The target was a DUF1292 domain-containing protein: MTVSIMDAAMTYTKEDGYVGKVQFSVEGHAHEYEITLHSKRGTDWGYGLFFLNESGKEEQLEQVEDELEENDELFDQLVQAAKDKLAP

The starting binder was a 121-residue nanobody: EVQLVESGGGLVQPGRSLTLSCAASGFTISGYLMTWYRQAPGKQRELVAMIFGERINYADSVKGRFTISRDNAKNSIYLQMNSLRPEDTALYYCAARTGWFYRFGERLYYWGQGTQVTVSS

Predicted structure:
């Protein structure tokens, strides 16, 4: 699965931990996505996956969710894209 | 016991409005991505609107005419449908899925039975 990063952000506070988002497109998919990322300590990550703007196909959303669970490189790419935006 | 129960469907004339409701029991909707779907006879199921927290998305075909909303106190979501057209005729479902989960964690999905909306002269 080939993704293109469109935008990314991350913040850290002691209260909330790491909170990030990455907006991306997937080659061959009808609409773009946004993943939200959360980790208290930066080691275990929770996420939510959403359409960025218009709702696309449910099957394509499910394909991306399956890839996020099965493809470590893709998941780490998205996490790192958000981490790269963390302010010092 | 988890349930999603839709209501508010009916027969209406083109140009009129309806409000659909989806009441949830057995879970708290605030942690879930809530969705309205519709399916017309002989057509594929279409995603109509989604809500999670302050995040809202609409299908192009309904944007500007339909509004999804959530009332956490009533554990319910709504679909306000304005300027109804014959092509909006469908069985409308609500659905819930976990909007937030740890990687390799369990995902939960719940579906309602649907409420019929018919737009006809």
């Amino acid at each position: 699965m080939t993704v293109s990063i469109m935008d990314a952000a991350m913040t850290y506070t002691k209260e909330d931990g790491y909170v990030g988002k990455v907006q991306f497109s997937v080659e061959g998919h009808a609409h773009e996505y946004e993943i939200t990322l959360h980790s208290k300590r930066g080691t275990d990550w929770g996420y939510g996956l959403f359409f960025l703007n218009e709702s696309g196909k449910e099957e394509q959303l499910e394909q991306v969710e399956d890839e996020l669970e099965e493809n470590d490189e893709l998941f780490d790419q998205l996490v790192q894209a958000a981490k790269d935006k963390l302010a010092p | 016991e988890v349930q999603l129960v839709e209501s508010g469907g009916g027969l209406v004339q083109p140009g009129r409005s309806l409000t659909l409701s989806c009441a949830a029991s057995g879970f708290t909707i605030s942690g879930y991505l809530m969705t309205w779907y519709r399916q017309a006879p002989g057509k594929q199921r279409e995603l109509v609107a989604m809500i999670f927290g302050e995040r809202i998305n609409y299908a192009d075909s309904v944007k500007g005419r339909f509004t999804i909303s959530r009332d956490n106190a009533k554990n319910s979501i709504y679909l306000q449908m304005n300027s109804l057209r014959p092509e909006d005729t469908a069985l409308y479902y609500c659905a819930a899925r976990t909007g937030w989960f740890y990687r390799f964690g369990e995902r939960l999905y719940y579906w309602g039975q649907g409420t019929q909306v018919t737009v006809s002269s």

The site comprised a target strand surface around His38, Tyr47, Phe50 and Phe51, adjoining loops, and an acidic helical region bearing Glu58, Glu65, Glu69 and Asp72. Residues are numbered sequentially along each chain, not by an antibody scheme. All structures and outcomes were computed, and none was tested experimentally. Each mutant was made from and compared with the incumbent, the best design up to that point.

## Mutant 1: L33H

L33H replaced a CDR1 leucine that rested against target Phe50. The mutant was expected to fall far short of the incumbent in binding. No reliable pose emerged; the polar imidazole probably suited the target's phenyl ring less well than leucine did.

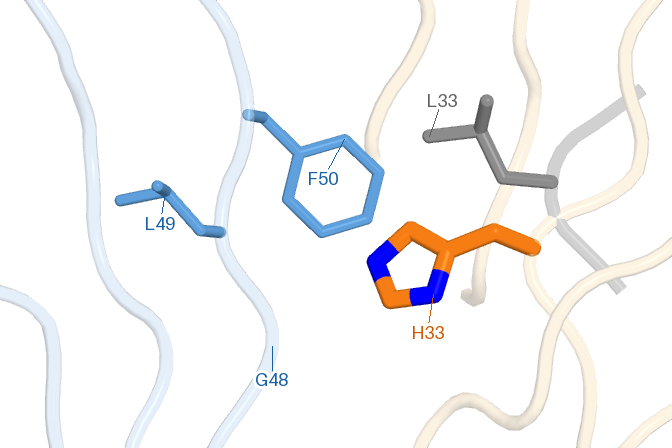
L33H beside target Gly48, Leu49 and Phe50, with the old side chain gray, the new one orange and target residues blue. In every panel, a dashed line is a polar contact in that particular model; the text counts only contacts that most of the models share.

## Mutant 2: F101M, F104D, G105A

F101M, F104D and G105A altered CDR3. Binder Phe101 had lain against target Tyr47 and paired with its backbone, while the Phe104 backbone hydrogen-bonded to target Glu69, which Gly105 only grazed. With these replacements, binding was predicted to weaken. The complex could not be modelled with confidence. An aspartate near the acidic helix may have been repelled, but no replacement was isolated.

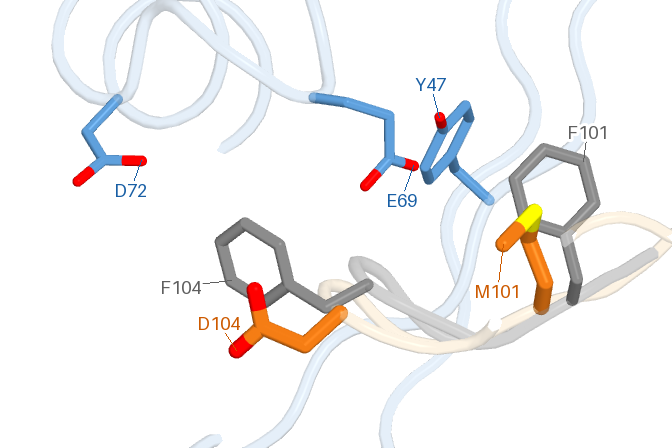
F101M and F104D near target Tyr47, Glu69 and Asp72.

## Mutant 3: R55T

R55T removed a CDR2 arginine that formed a salt bridge with target Glu34 and leaned on target Phe50. Incorporating it sharply reduced predicted affinity. The binder's placement became uncertain, plausibly because a short, neutral threonine could supply neither the charge nor the reach.

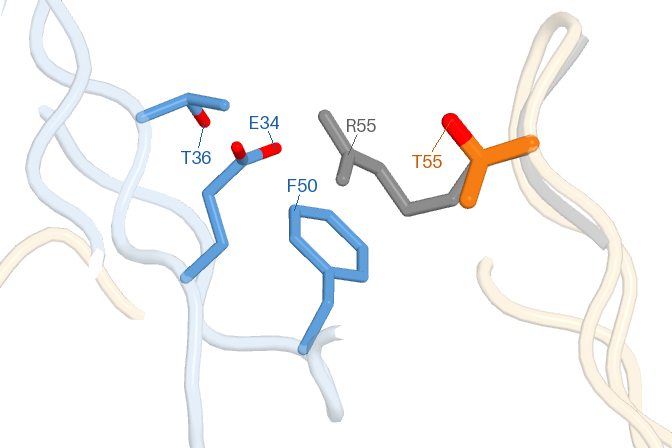
R55T, overlaid on the earlier pose, with target Glu34, Thr36 and Phe50.

## Mutant 4: F104G

F104G removed the side chain of a CDR3 residue whose backbone bonded to target Glu69. According to the prediction, the binder held the target about as well as before, and the incumbent stayed. Glycine kept the same hydrogen bond, suggesting that the ring had contributed little.

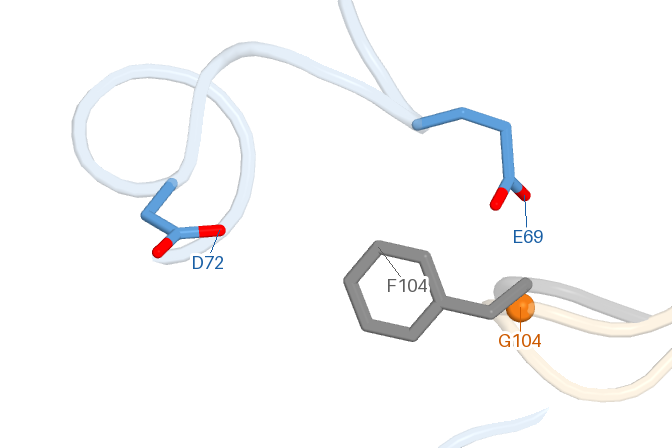
F104G beside target Glu69 and Asp72.

## Mutant 5: W100Q

W100Q replaced the CDR3 tryptophan lying over target His38, Gly46 and Tyr47. Relative to the incumbent, it strongly disfavored complex formation in the model. No dependable pose was found. Glutamine probably lacked the broad, flat face needed to cover the strand surface around a glycine.

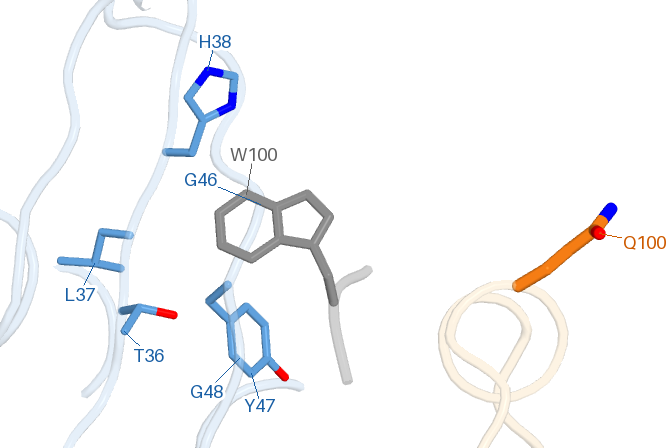
W100Q, overlaid on the earlier pose, with target His38, Gly46 and Tyr47.

## Mutant 6: F52W, R55E, R97N

F52W and R55E changed two CDR2 residues touching target Phe50, the second also paired with target Glu34, while R97N removed a CDR3 salt-bridge partner of target Glu65. Following these replacements, computed binding was severely impaired. The geometry was unresolved. Losing both arginines and placing a carboxylate near target Glu34 was a likely cause, although the tryptophan's effect could not be separated.

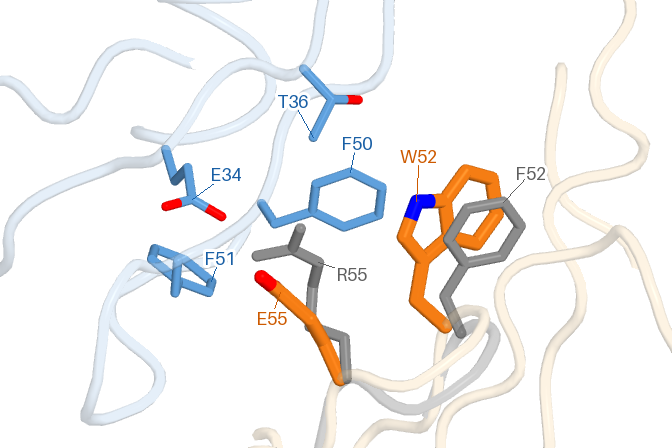
F52W and R55E, overlaid on the earlier pose, with target Glu34, Phe50 and Phe51.

## Mutant 7: L33V, M50F, W100F

L33V, M50F and W100F changed one residue in each CDR. Binder Leu33 had touched target Phe50, binder Met50 had touched target Phe51, and Trp100 had covered the patch around target Gly46. The mutant was expected to bind less well than the incumbent. It had no trustworthy pose. All three positions stayed hydrophobic, so altered shape at one or more may have spoiled the fit.

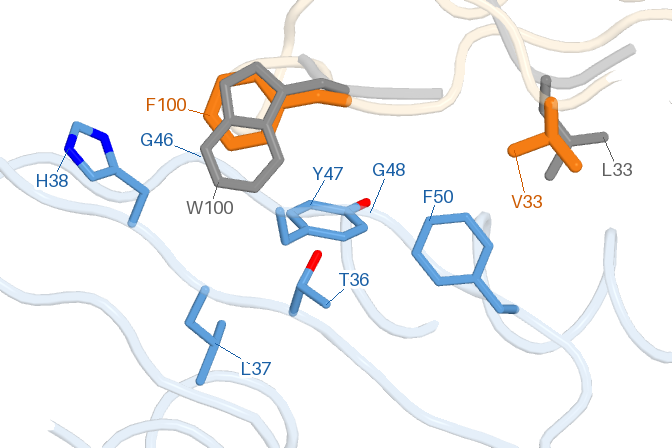
W100F and L33V with target His38, Tyr47 and Phe50.

## Mutant 8: F101D

F101D replaced the CDR3 phenylalanine that packed and paired backbones with target Tyr47. With aspartate introduced, binding was predicted to weaken greatly. The binder could not be placed reliably. A carboxylate presumably gave up nonpolar contact while bringing negative charge toward target Glu69.

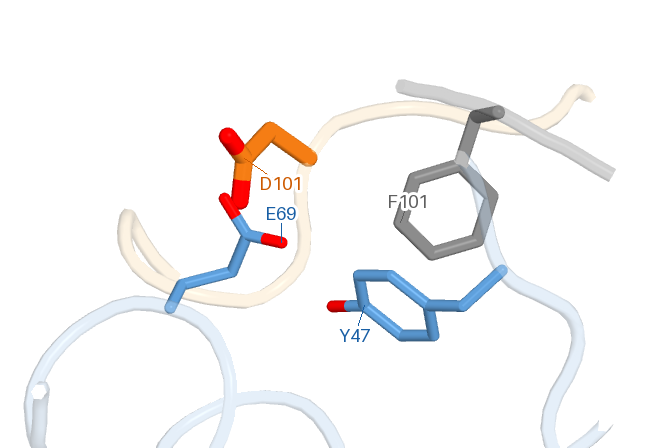
F101D, overlaid on the earlier pose, with target Tyr47 and Glu69.

## Mutant 9: W100F, F101V, F104G

W100F, F101V and F104G shrank three CDR3 residues, which had contacted the target's Gly46 patch, Tyr47 and Glu69, respectively. Incorporating them greatly boosted predicted affinity, and this mutant became the incumbent. Binder Phe100 still covered the patch, Val101 kept both the packing and the backbone pairing, and Gly104 retained its hydrogen bond. These unchanged contacts did not explain the gain. A less bulky loop may have settled more easily, but only F104G had been examined alone, with a neutral result.

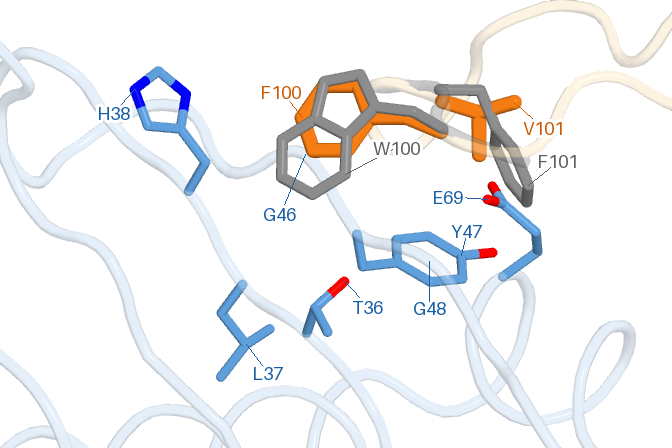
W100F and F101V with target His38, Gly46, Tyr47 and Glu69.

## Mutant 10: F52Y

F52Y added a hydroxyl to the CDR2 ring resting on target Phe50. According to the prediction, it made the binder better at holding the target, and it was carried forward. Binder Tyr52 kept the aromatic contact. No new hydrogen bond to the target appeared, so the source of the benefit was unclear.

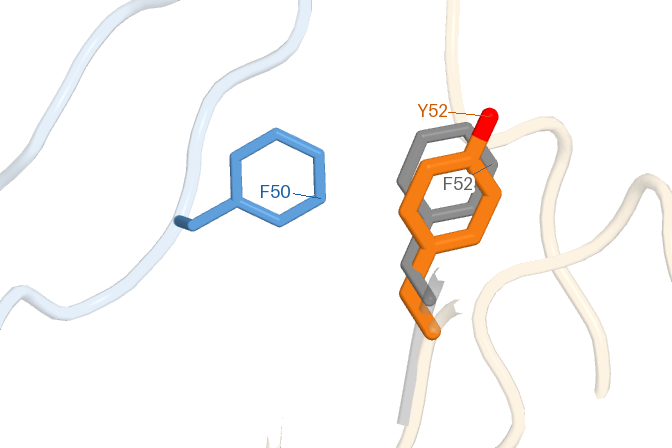
F52Y beside target Phe50.

## Mutant 11: Y109H

Y109H replaced a CDR3 tyrosine that only brushed target Glu65. It seemed to leave modelled complex formation unaffected and was not retained. Binder His109 made no persistent contact, while binder Arg107 gained a hydrogen bond to target Tyr47. Position 109 was probably too peripheral to matter much.

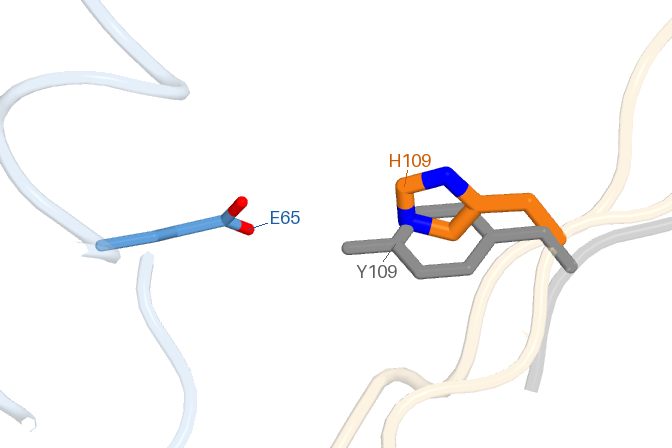
Y109H near target Glu65.

## Mutant 12: R103L

R103L replaced a heavily engaged CDR3 arginine. It had packed against target Tyr47, Glu69, Asp72 and Phe75, formed a salt bridge with that aspartate, and hydrogen-bonded to the target backbone at Trp45, Leu68 and Glu69. Following the replacement, computed binding was greatly impaired. No convincing pose remained. Leucine could offer neither the charge nor the side-chain hydrogen bonds, which probably anchored the loop.

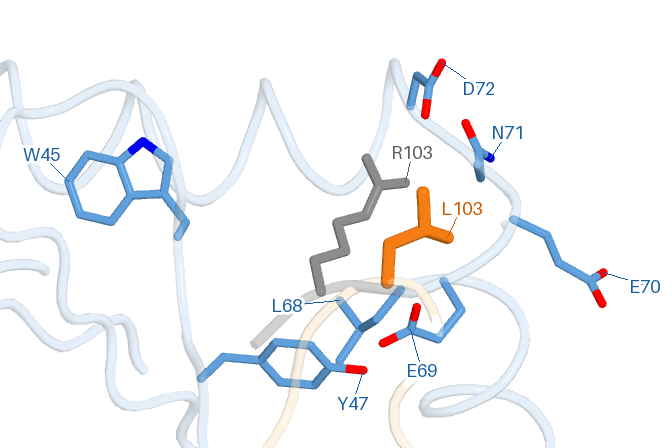
R103L, overlaid on the earlier pose, with target Trp45, Tyr47, Leu68, Glu69 and Asp72.

## Mutant 13: Y102L

Y102L replaced the CDR3 tyrosine lying against target Trp45 and Gly46. The mutant was expected to surpass the incumbent in binding and took its place. Binder Leu102 only skimmed those residues and target Glu69, so the contacts did not account for the improvement. The smaller side chain may have eased the fit of its neighbors.

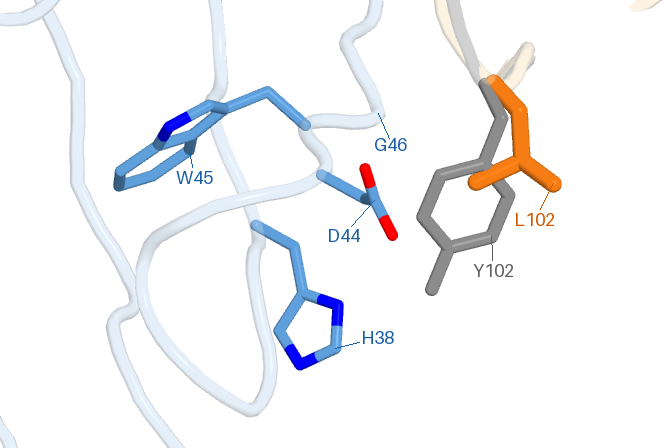
Y102L with target His38, Asp44, Trp45 and Gly46.

## Mutant 14: G104R

G104R put a long, positive side chain on the CDR3 glycine whose backbone bonded to target Glu69. With arginine introduced, binding was predicted to weaken. Binder Arg104 nevertheless kept that bond and added another to the target's Glu69 backbone, plus a salt bridge with target Asp72. The cost of ordering and desolvating it, or competition with binder Arg103, may have outweighed these contacts.

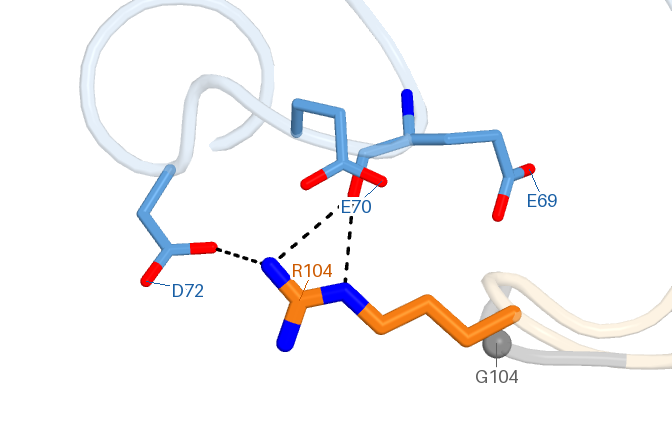
G104R with target Glu69, Glu70 and Asp72.

## Mutant 15: F100K

F100K replaced the CDR3 ring covering target His38, Gly46 and Tyr47. Incorporating it reduced predicted affinity by a wide margin. The pose shifted, with Lys100 reaching target Asp72 and the backbone of target Leu68 and Glu69, while binder Met50 and Asn57 lost their packing against target Phe51. The acidic helix apparently drew the lysine away from a patch better served by a ring.

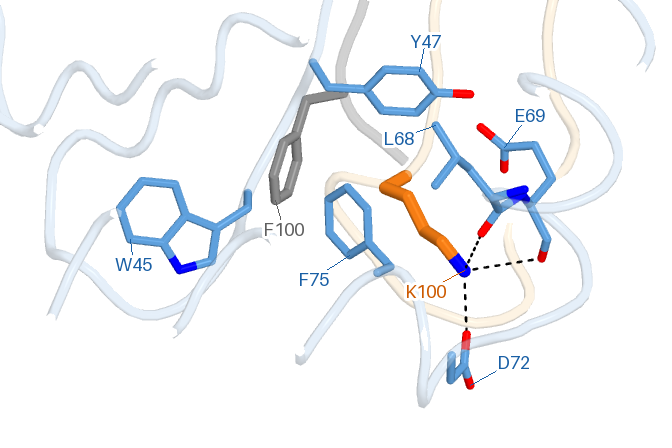
F100K, with the old binder overlaid on the new pose, near target Tyr47, Glu69, Asp72 and Phe75.

## Mutant 16: N57V

N57V replaced a CDR2 asparagine that touched target Phe51 and hydrogen-bonded to the target backbone at Phe51 and Asn53. According to the prediction, the binder became worse at holding the target. Valine contacted target Phe51, Asn53, Glu54 and Ser55 but made neither bond. Elsewhere, binder Leu47 and Tyr109 gained hydrogen bonds, and binder Tyr37 lost its bond to target Glu58. Nonpolar packing seemed a poor substitute for the amide's hydrogen bonds.

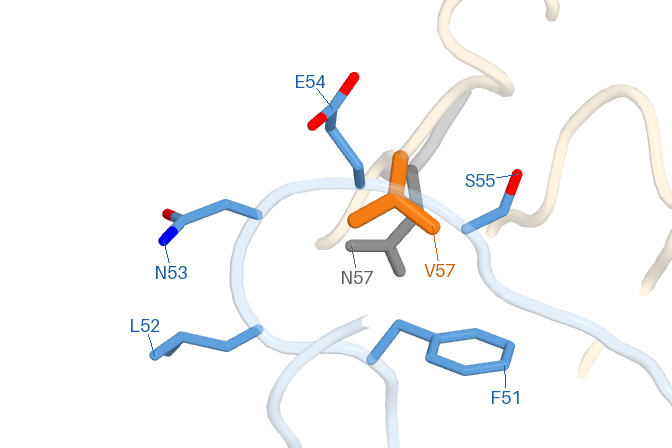
N57V beside target Phe51 through Ser55.

## Mutant 17: R107S

R107S shortened a CDR3 arginine that, in the incumbent, lay against target Glu65 and formed a salt bridge with it. The replacement disfavored modelled complex formation. Serine made no lasting contact, and the bond between binder Tyr37 and target Glu58 was also lost. Poorer charge pairing with the acidic helix was the likely reason.

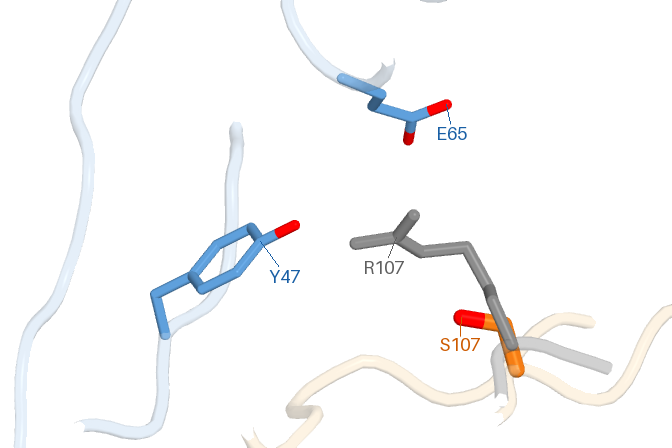
R107S near target Tyr47 and Glu65.

## Mutant 18: Y52R

Y52R replaced the CDR2 tyrosine resting on target Phe50. Following this replacement, the complex showed much weaker predicted binding. Arginine touched target Gly48 and Phe50, binder Met50 and Asn57 also met that phenylalanine, and binder Asp60 lost contact with target Glu54. A flexible, charged side chain probably matched this nonpolar surface less well than a ring.

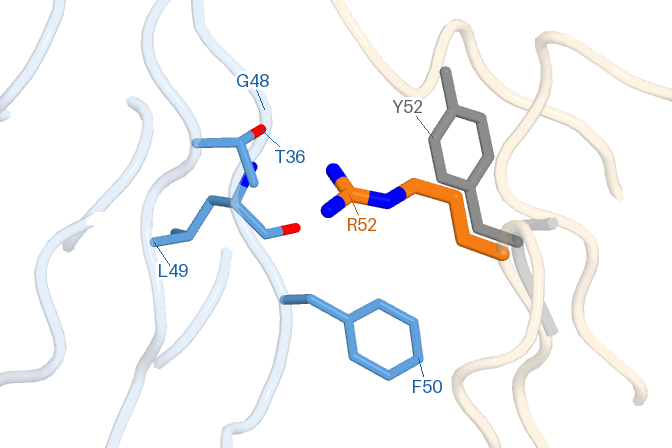
Y52R with target Thr36, Gly48 and Phe50.

## Mutant 19: N57T, Y58H, F100W

N57T and Y58H in CDR2 were combined with F100W in CDR3. The old residues had, respectively, bonded to the backbone of target Phe51 and Asn53, bonded to target Ser55, and covered the target's Gly46 patch. The mutant was expected to roughly equal the incumbent in binding and was not adopted. Binder Thr57 hydrogen-bonded to target Ser55, binder His58 kept the backbone pairing, and Trp100 extended to target Thr36 and Leu37, while binder Asp60 lost contact with target Glu54. Gains and losses may have cancelled.

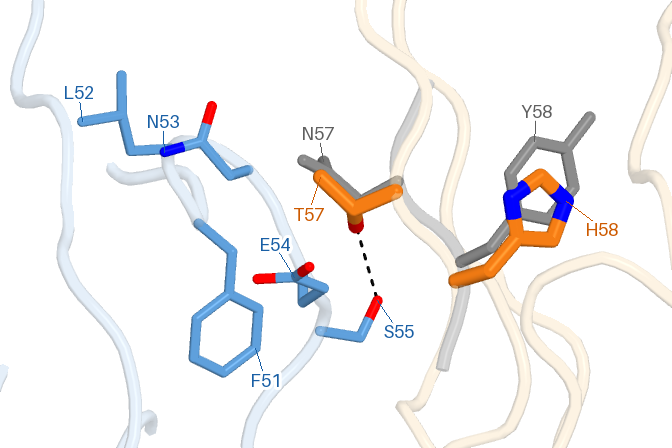
N57T and Y58H beside target Phe51 through Ser55.

## Final design and target preferences

Mutant 13 was the best design overall. It carried F52Y, W100F, F101V, Y102L and F104G, had a confidently modelled interface, and was predicted to bind far better than the start.

Its sequence was: EVQLVESGGGLVQPGRSLTLSCAASGFTISGYLMTWYRQAPGKQRELVAMIYGERINYADSVKGRFTISRDNAKNSIYLQMNSLRPEDTALYYCAARTGFVLRGGERLYYWGQGTQVTVSS

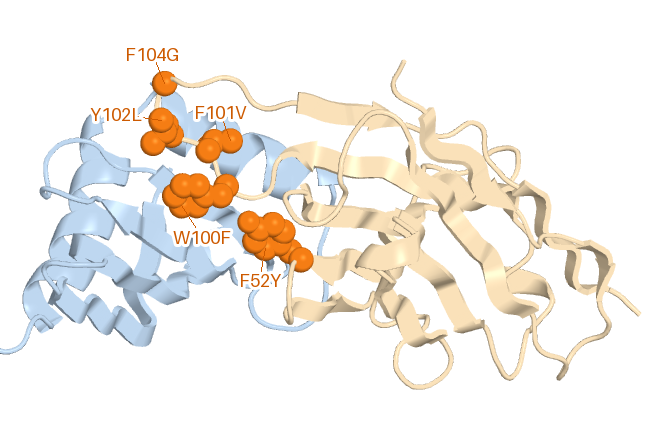
The final complex, with the target pale blue, the binder pale orange and side chains that differ from the start as orange spheres.

Over the target's strands, the predictions favored nonpolar and aromatic binder residues: leucine at 33 and tyrosine at 52 against target Phe50, and a ring at 100 over target His38, Gly46 and Tyr47. They also favored a leaner CDR3, with valine at 101 (as part of a combination), leucine at 102 and no need for a side chain at 104. Binder position 57 appeared to need a hydrogen-bonding side chain such as asparagine.

Against the target's acidic residues, the predictions favored binder arginines at 55, 103 and 107, facing target Glu34, Asp72 and Glu65, respectively. Binder Arg45 and Arg97 also formed salt bridges, although neither was varied alone. The changes to avoid were removing the favored arginines, placing charged or strongly polar side chains at 33, 52, 100 or 101, and adding positive charge merely because the target is acidic: new salt bridges from positions 100 and 104 both came with weaker predicted binding.